Designing a nanobody against NirD

How does a binder grip a surface where greasy and charged side chains sit side by side? The target is NirD, the small subunit of a bacterial nitrite reductase. The site mixes leucine, isoleucine and valine, which favor being covered, with acidic and basic residues, which are costly to pull out of water unless they find a partner. All structures and binding effects here are predicted by computer, and none has been measured.

Target sequence: MNAVVSESNDWLEIGKIEDIPKLGSRVVKRAEGDIAIFRNSDNEVFALLNRCPHKGGPLSEGIVYGKTVTCPMHNWCLGLNNGEAVAPDEGCTPTYPIKIEGEKVFLSLQQQNDCEAETE

Starting nanobody: EVQLLESGGGLVQPGGSLRLSCAASGRTSGILFMAWFRQAPGKERELVSEISINGRAVYADSVKGRFTISRDNSKNTLYLQMNSLKPEDTAVYYCNAVSVLSLDGPEYWGQGTLVTVSS

Residues are numbered sequentially along each chain, with no antibody numbering scheme. CDR1, CDR2 and CDR3 are the binder's variable loops. Each variant is built on and compared with the reference, the best design so far, which at first is the starting nanobody.

1. What follows from F33->W + S52->P, in CDR1 and CDR2? Prediction: The modelled interaction gets much weaker. In the reference, binder F33 lies against target L12, R30 and L109, and binder S52 also meets L12. The variant has no reliable placement on the target. A larger ring may crowd this patch, or proline may distort CDR2, but the two effects cannot be separated.

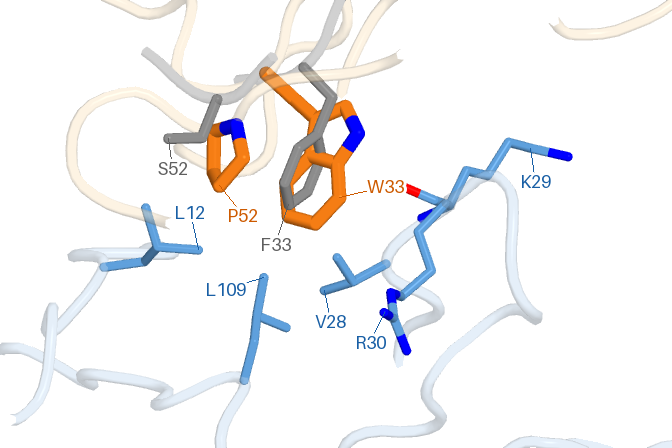
F33->W + S52->P with target L12, R30 and L109, showing old side chains in gray, new ones in orange and target residues in blue. Throughout, dashed lines are the polar contacts of just the one model drawn; the description keeps to bonds found in a majority of the models.

2. How does L32->F in CDR1 fare? Prediction: It is expected to reduce affinity sharply. Binder L32 rests on target L12, a nonpolar match between leucines. Phenylalanine is also nonpolar, yet the complex becomes uncertain, which suggests that side-chain shape matters here.

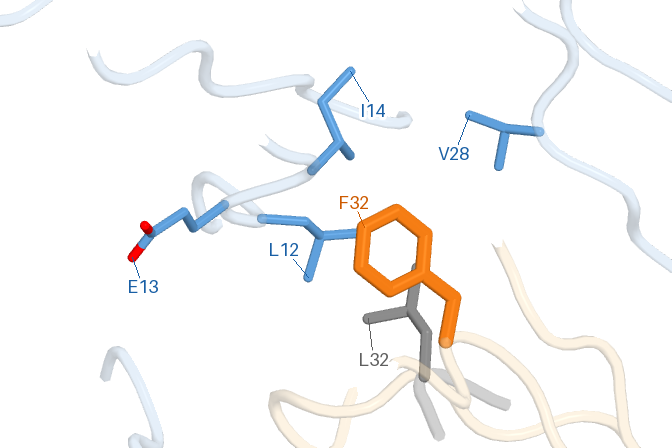
L32->F beside target L12, E13, I14 and V28.

3. What does V58->H do in CDR2? Prediction: The modelled interaction gets weaker. Binder V58 leans on target E32. Histidine could in principle hydrogen bond to that glutamate, but no dependable binding mode emerges. The compact valine may simply fit better.

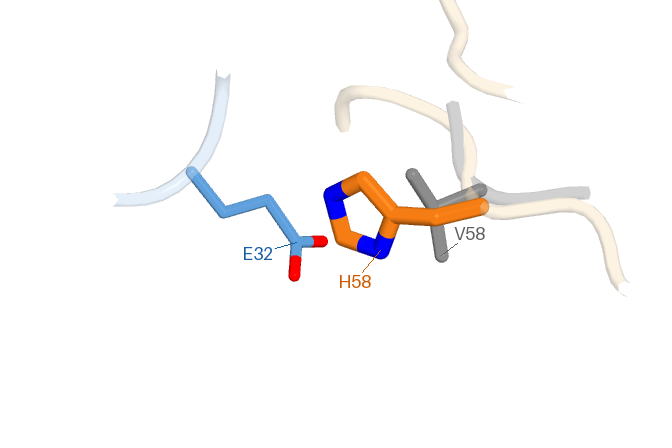
V58->H next to target E32.

4. What happens when E50->D shortens an acid in CDR2? Prediction: Affinity is expected to fall. Binder E50 forms a salt bridge with target R30, touches target A31 and hydrogen bonds to its backbone. Aspartate keeps the charge but is one carbon shorter and may not reach these partners. The variant's position is too uncertain to confirm that.

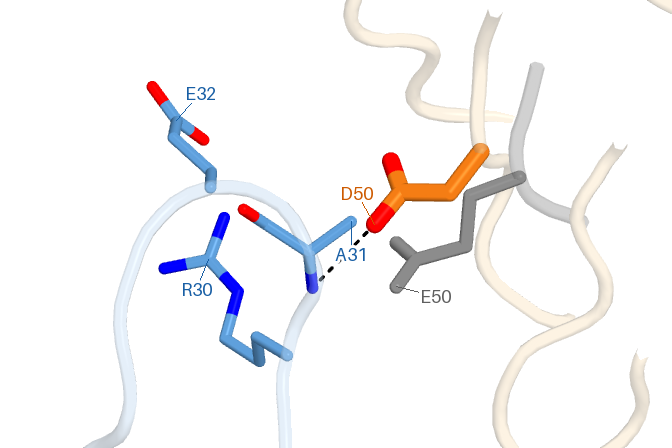
E50->D with target R30, A31 and E32.

5. What is the effect of L103->F in CDR3? Prediction: The modelled interaction stays about the same. Binder L103 only grazes target D19 and R26, whereas phenylalanine lies against both and reaches target I14, I20, V28 and I37. A ring suits such nonpolar neighbors, so the contacts do not explain the lack of gain. The swap is not kept.

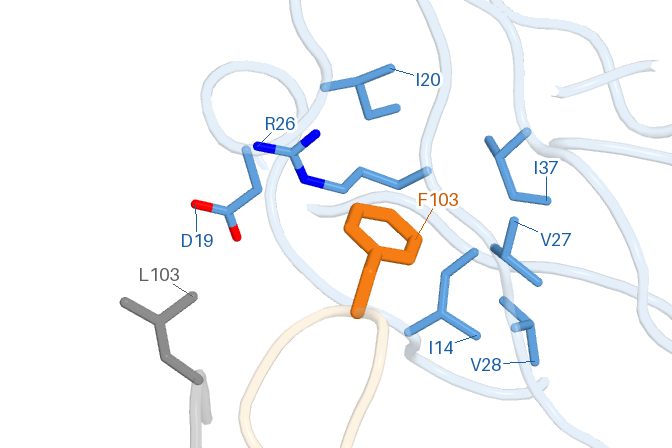
L103->F among target I14, D19, I20, R26, V28 and I37, with the old binder overlaid on the new pose.

6. How does the binder respond to L32->N in CDR1? Prediction: The swap is expected to reduce affinity. Asparagine is close to leucine in size but puts a polar amide where the binder meets target L12, and no clear docking arrangement results. That nonpolar neighbor probably offers little to repay the amide for leaving water.

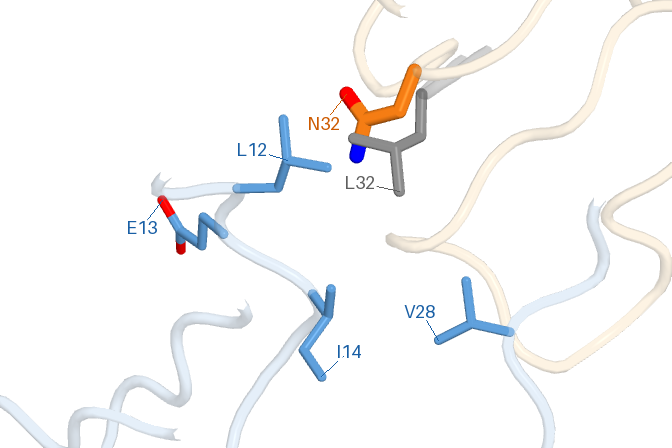
L32->N beside target L12, E13, I14 and V28.

7. What about E50->V in CDR2? Prediction: The modelled interaction gets far weaker. Valine can make neither the glutamate's salt bridge to target R30 nor its hydrogen bond to the backbone of target A31, and the binder finds no settled position. A short nonpolar side chain seems poorly suited to these polar surroundings.

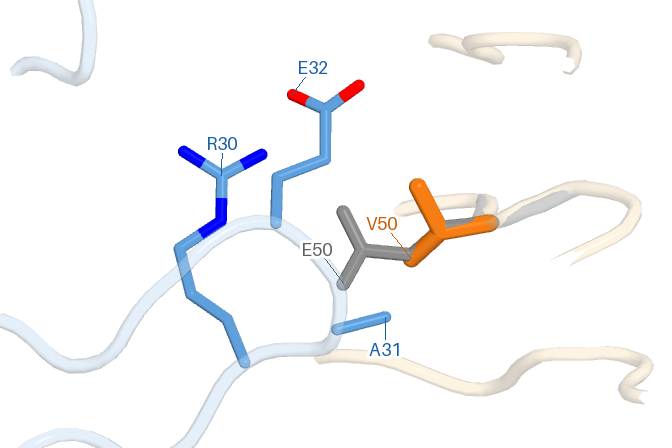
E50->V near target R30, A31 and E32, with the variant overlaid on the reference pose.

8. Where does S52->G + L101->V, in CDR2 and CDR3, lead? Prediction: A large drop in affinity is expected. Binder S52 contacts target L12, while binder L101 just brushes target I14. Both swaps remove atoms, and glycine may also loosen its loop. With the resulting complex poorly defined, neither can be singled out.

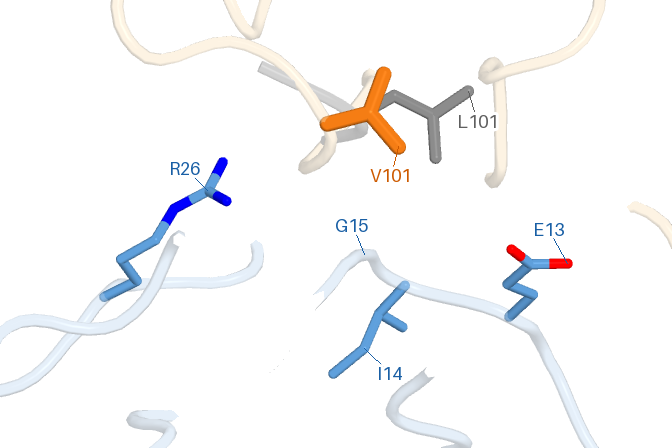
L101->V near target E13, I14, G15 and R26.

9. What comes of V58->H + E107->Y, in CDR2 and CDR3? Prediction: The modelled interaction weakens. Histidine again replaces the valine against target E32, and tyrosine removes an acid lying at the edge of contact with target K29. No trustworthy pose emerges. V58->H alone behaves similarly, so the tyrosine offers no evident rescue.

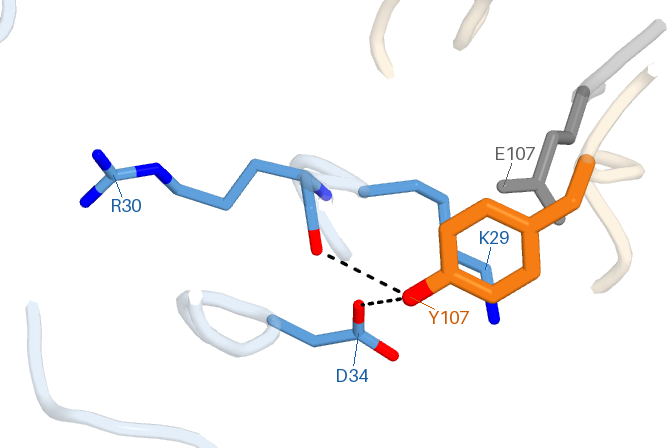
E107->Y near target K29, R30 and D34.

10. How does E50->D + V98->E, in CDR2 and CDR3, turn out? Prediction: The pair is expected to reduce affinity greatly. Besides shortening the partner of target R30, it replaces a valine resting on target K29. Glutamate might seem a natural match for that lysine, but the binder cannot be placed with confidence. Since E50->D alone costs less, V98->E probably adds to the loss.

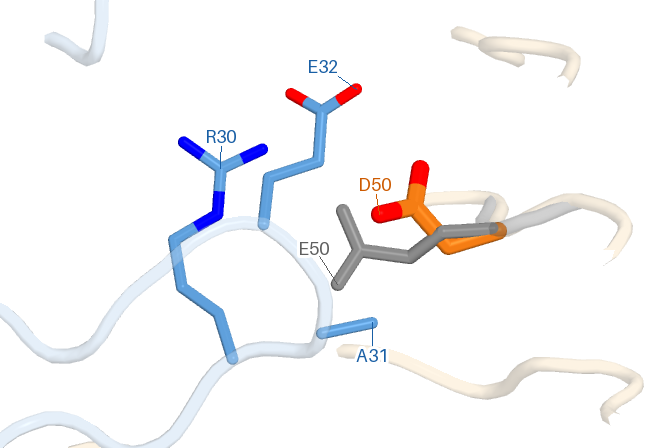
E50->D near target R30, A31 and E32, with the variant overlaid on the reference pose.

11. What does G105->T do in CDR3? Prediction: The modelled interaction gets stronger. Binder G105 has no lasting contact, while threonine nestles against target V28 and K29 and hydrogen bonds to the K29 backbone. Its methyl and hydroxyl groups appear to suit a strand offering both nonpolar surface and free backbone groups. The binder also shifts, bringing its L103 against target I14 and D19, with a backbone-to-backbone hydrogen bond to I14. This variant becomes the reference.

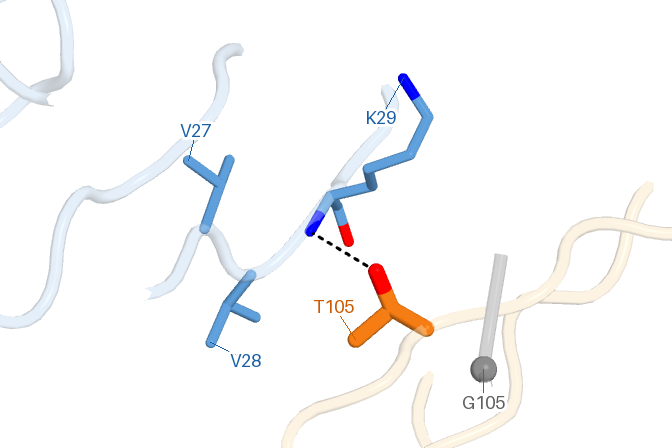
G105->T with target V27, V28 and K29.

12. What is the result of F33->L + A35->L in CDR1? Prediction: Affinity is expected to fall steeply. Binder F33 loses the ring that covers target L12, R30 and L109, while binder A35, only just in reach of target A31, grows. The variant has no convincing fit. Lost coverage or new crowding could be responsible, or both.

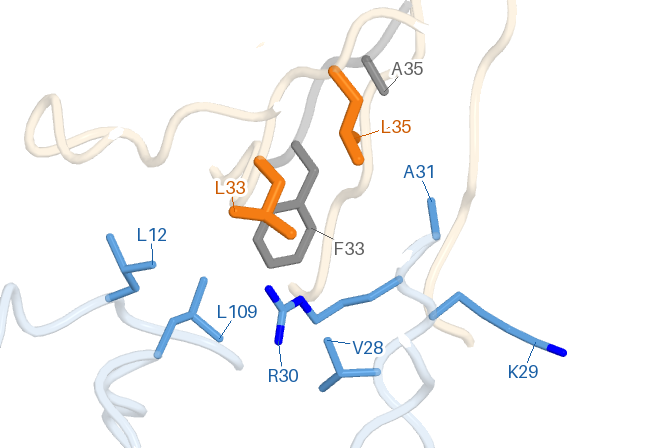
F33->L + A35->L with target L12, R30, A31 and L109.

13. How does S52->T + L103->F, in CDR2 and CDR3, compare? Prediction: The pair is expected to enhance affinity. Threonine turns a glancing contact with target L12 into a firm one. Binder F103 keeps the backbone bond to target I14 and the leucine's contacts with I14, D19, I20 and R26, adding target G15, I37 and V105. Binder S102 gains a hydrogen bond to target D19, binder F33 trades target L109 for V28, and binder N54 leaves target L12. L103->F made no difference earlier, so the gain may come from T52, from the ring in the shifted pose, or from both. This is the new reference.

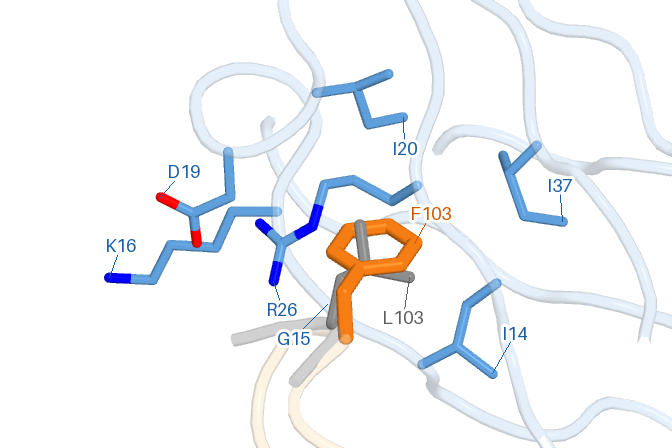
L103->F among target I14, G15, D19, I20, R26 and I37.

14. What happens with L32->A in CDR1? Prediction: The modelled interaction becomes much weaker. Alanine still touches target L12, but binder T52 no longer does, and new contacts from binder F33 to target L109 and binder R56 to target Q110 do not compensate. The contacts only partly explain so large a loss. Leucine's bulk may help support the neighboring loop.

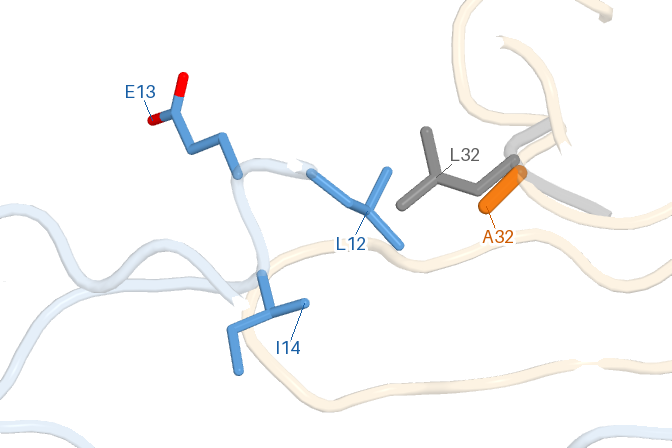
L32->A beside target L12, E13 and I14.

15. What follows from E50->R + V98->W, in CDR2 and CDR3? Prediction: The pair is expected to reduce affinity substantially. Arginine reverses the charge that pairs with target R30, and tryptophan adds a large ring where binder V98 skims target K29. The binding geometry is left unresolved, and this variant alone cannot show which swap is responsible.

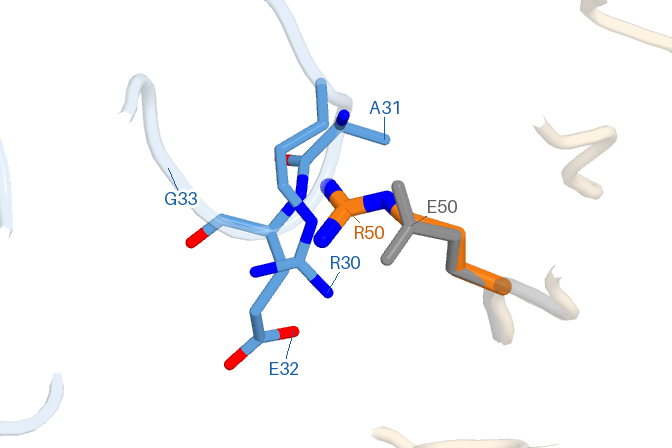
E50->R near target R30, A31 and E32, with the variant overlaid on the reference pose.

16. What does I53->T + F103->D do, in CDR2 and CDR3? Prediction: The modelled interaction gets weaker. Binder position 53 stays on the fringe of target L12. Aspartate at 103, however, gives up the ring's whole patch and only grazes target R26. Binder L101 takes over the backbone bond to target I14, and binder S102 loses its bond to target D19. A small acid seems ill suited to a largely nonpolar patch beside D19, although I53->T may contribute.

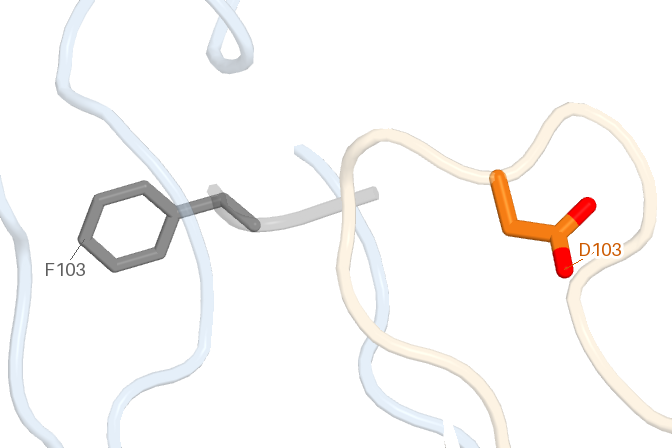
F103->D with the old binder overlaid on the new pose and no target residue close enough to be drawn.

17. How does E50->R + Y59->I in CDR2 fare? Prediction: The modelled interaction gets stronger. Binder R50 gives up the glutamate's bonds to target R30 and A31, forming a salt bridge with target E32 and lying against target L109 instead. Binder T52 gains a hydrogen bond to target D10, while binder F33 regains target L109 and leaves L12 and V28. These new contacts may outweigh having R50 near the like-charged R30. Binder position 59 has no steady contact before or after, but could act indirectly. The contrast with variant 15 suggests that V98->W is harmful there, or that arginine needs I59. Both swaps enter the reference.

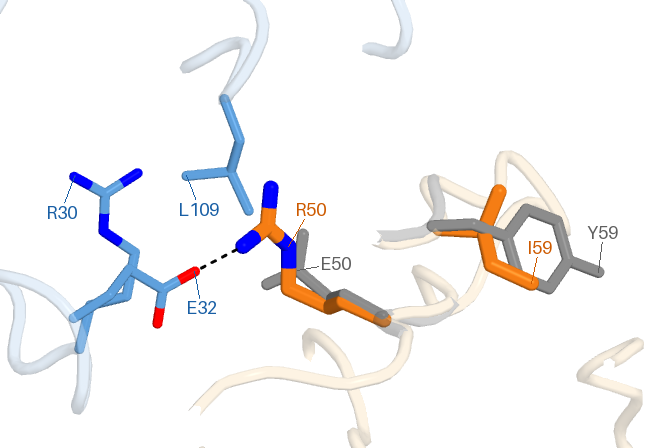
E50->R + Y59->I with target R30, E32 and L109, and the old binder overlaid on the new pose.

18. What comes of L32->I + F103->Y, in CDR1 and CDR3? Prediction: Affinity is expected to drop sharply. Binder L32 now only skirts target L12, E13 and I14, whereas isoleucine presses on target L12 and L109. Tyrosine keeps most of the ring's contacts and hydrogen bonds to the backbone of target K16, but loses target V105. The pose moves, taking binder F33 off target L109 and binder F37 off target A31. That movement may cost more than the new contacts supply, and either swap could cause it.

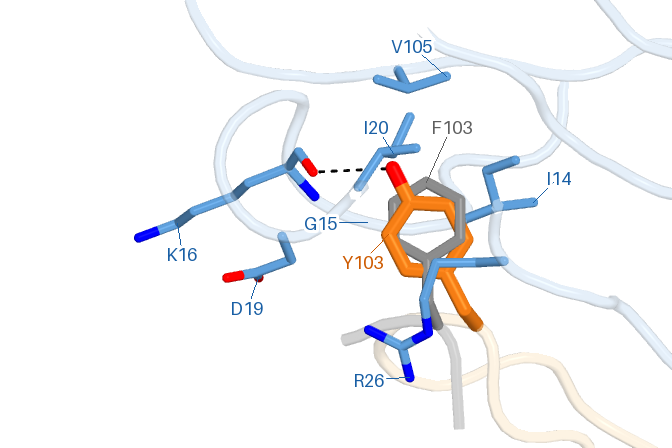
F103->Y among target I14, G15, K16, D19, I20, R26 and V105.

19. And what of T52->H + N54->M in CDR2? Prediction: The modelled interaction is far weaker. Binder T52 and N54 both hydrogen bond to target D10, with T52 also touching target L12 and N54 bonding to the backbone of target W11. Histidine is bulkier than threonine, and methionine cannot replace the amide's bonds. No credible pose remains, plausibly because this polar network is disrupted.

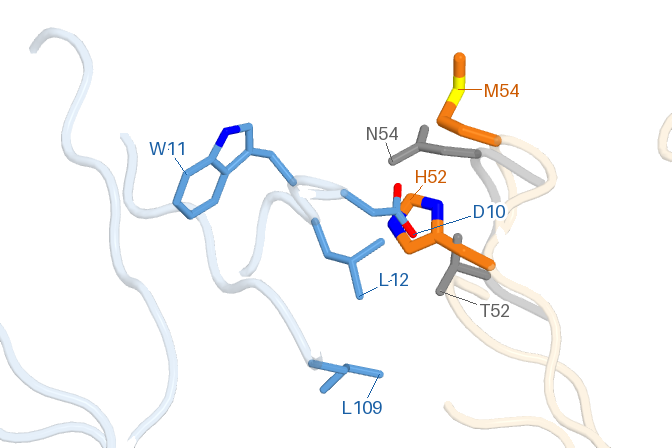
T52->H + N54->M near target D10, W11, L12 and L109, with the variant overlaid on the reference pose.

The best design overall is variant 17, carrying E50->R + S52->T + Y59->I + L103->F + G105->T. Its interface is modelled with confidence, and its predicted binding is far stronger than the starting nanobody's.

Final nanobody: EVQLLESGGGLVQPGGSLRLSCAASGRTSGILFMAWFRQAPGKERELVSRITINGRAVIADSVKGRFTISRDNSKNTLYLQMNSLKPEDTAVYYCNAVSVLSFDTPEYWGQGTLVTVSS

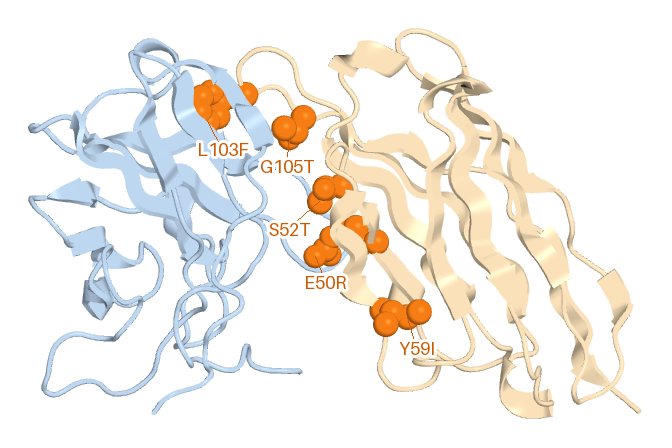
The final complex, with the target in pale blue, the binder in pale orange and side chains that differ from the start as orange spheres.

What does this target want from a binder? In CDR3, the predictions favor a nonpolar ring at binder 103, covering target I14, I20, I37 and V105 while its backbone bonds to I14. They also favor threonine at binder 105, the one swap that helps when tested alone, which ends up against target V28 and K29 and bonded to the backbone of V27 and K29. Binder V100 adds cover on target I14, and binder F37, E107 and W109 gather around target A31.

In CDR2, the predictions favor small hydrogen-bonding side chains, T52 and N54, facing target D10, with binder R56 alongside. Binder 50 appears to need a long, charged side chain: glutamate to reach target R30 or, in the company of I59, arginine to reach target E32. In CDR1, they favor keeping F33 against target R30 and L109, and keeping leucine at binder 32 despite its light final contact.

The predictions argue against larger, smaller or polar replacements for binder L32, short side chains at 50 and histidine at 58. With less certainty, because these swaps come in pairs, they also disfavor replacing binder F33 or V98, putting proline, glycine or histidine at 52, methionine at 54, or aspartate or tyrosine at 103. Throughout, added contacts alone are no guarantee of stronger predicted binding.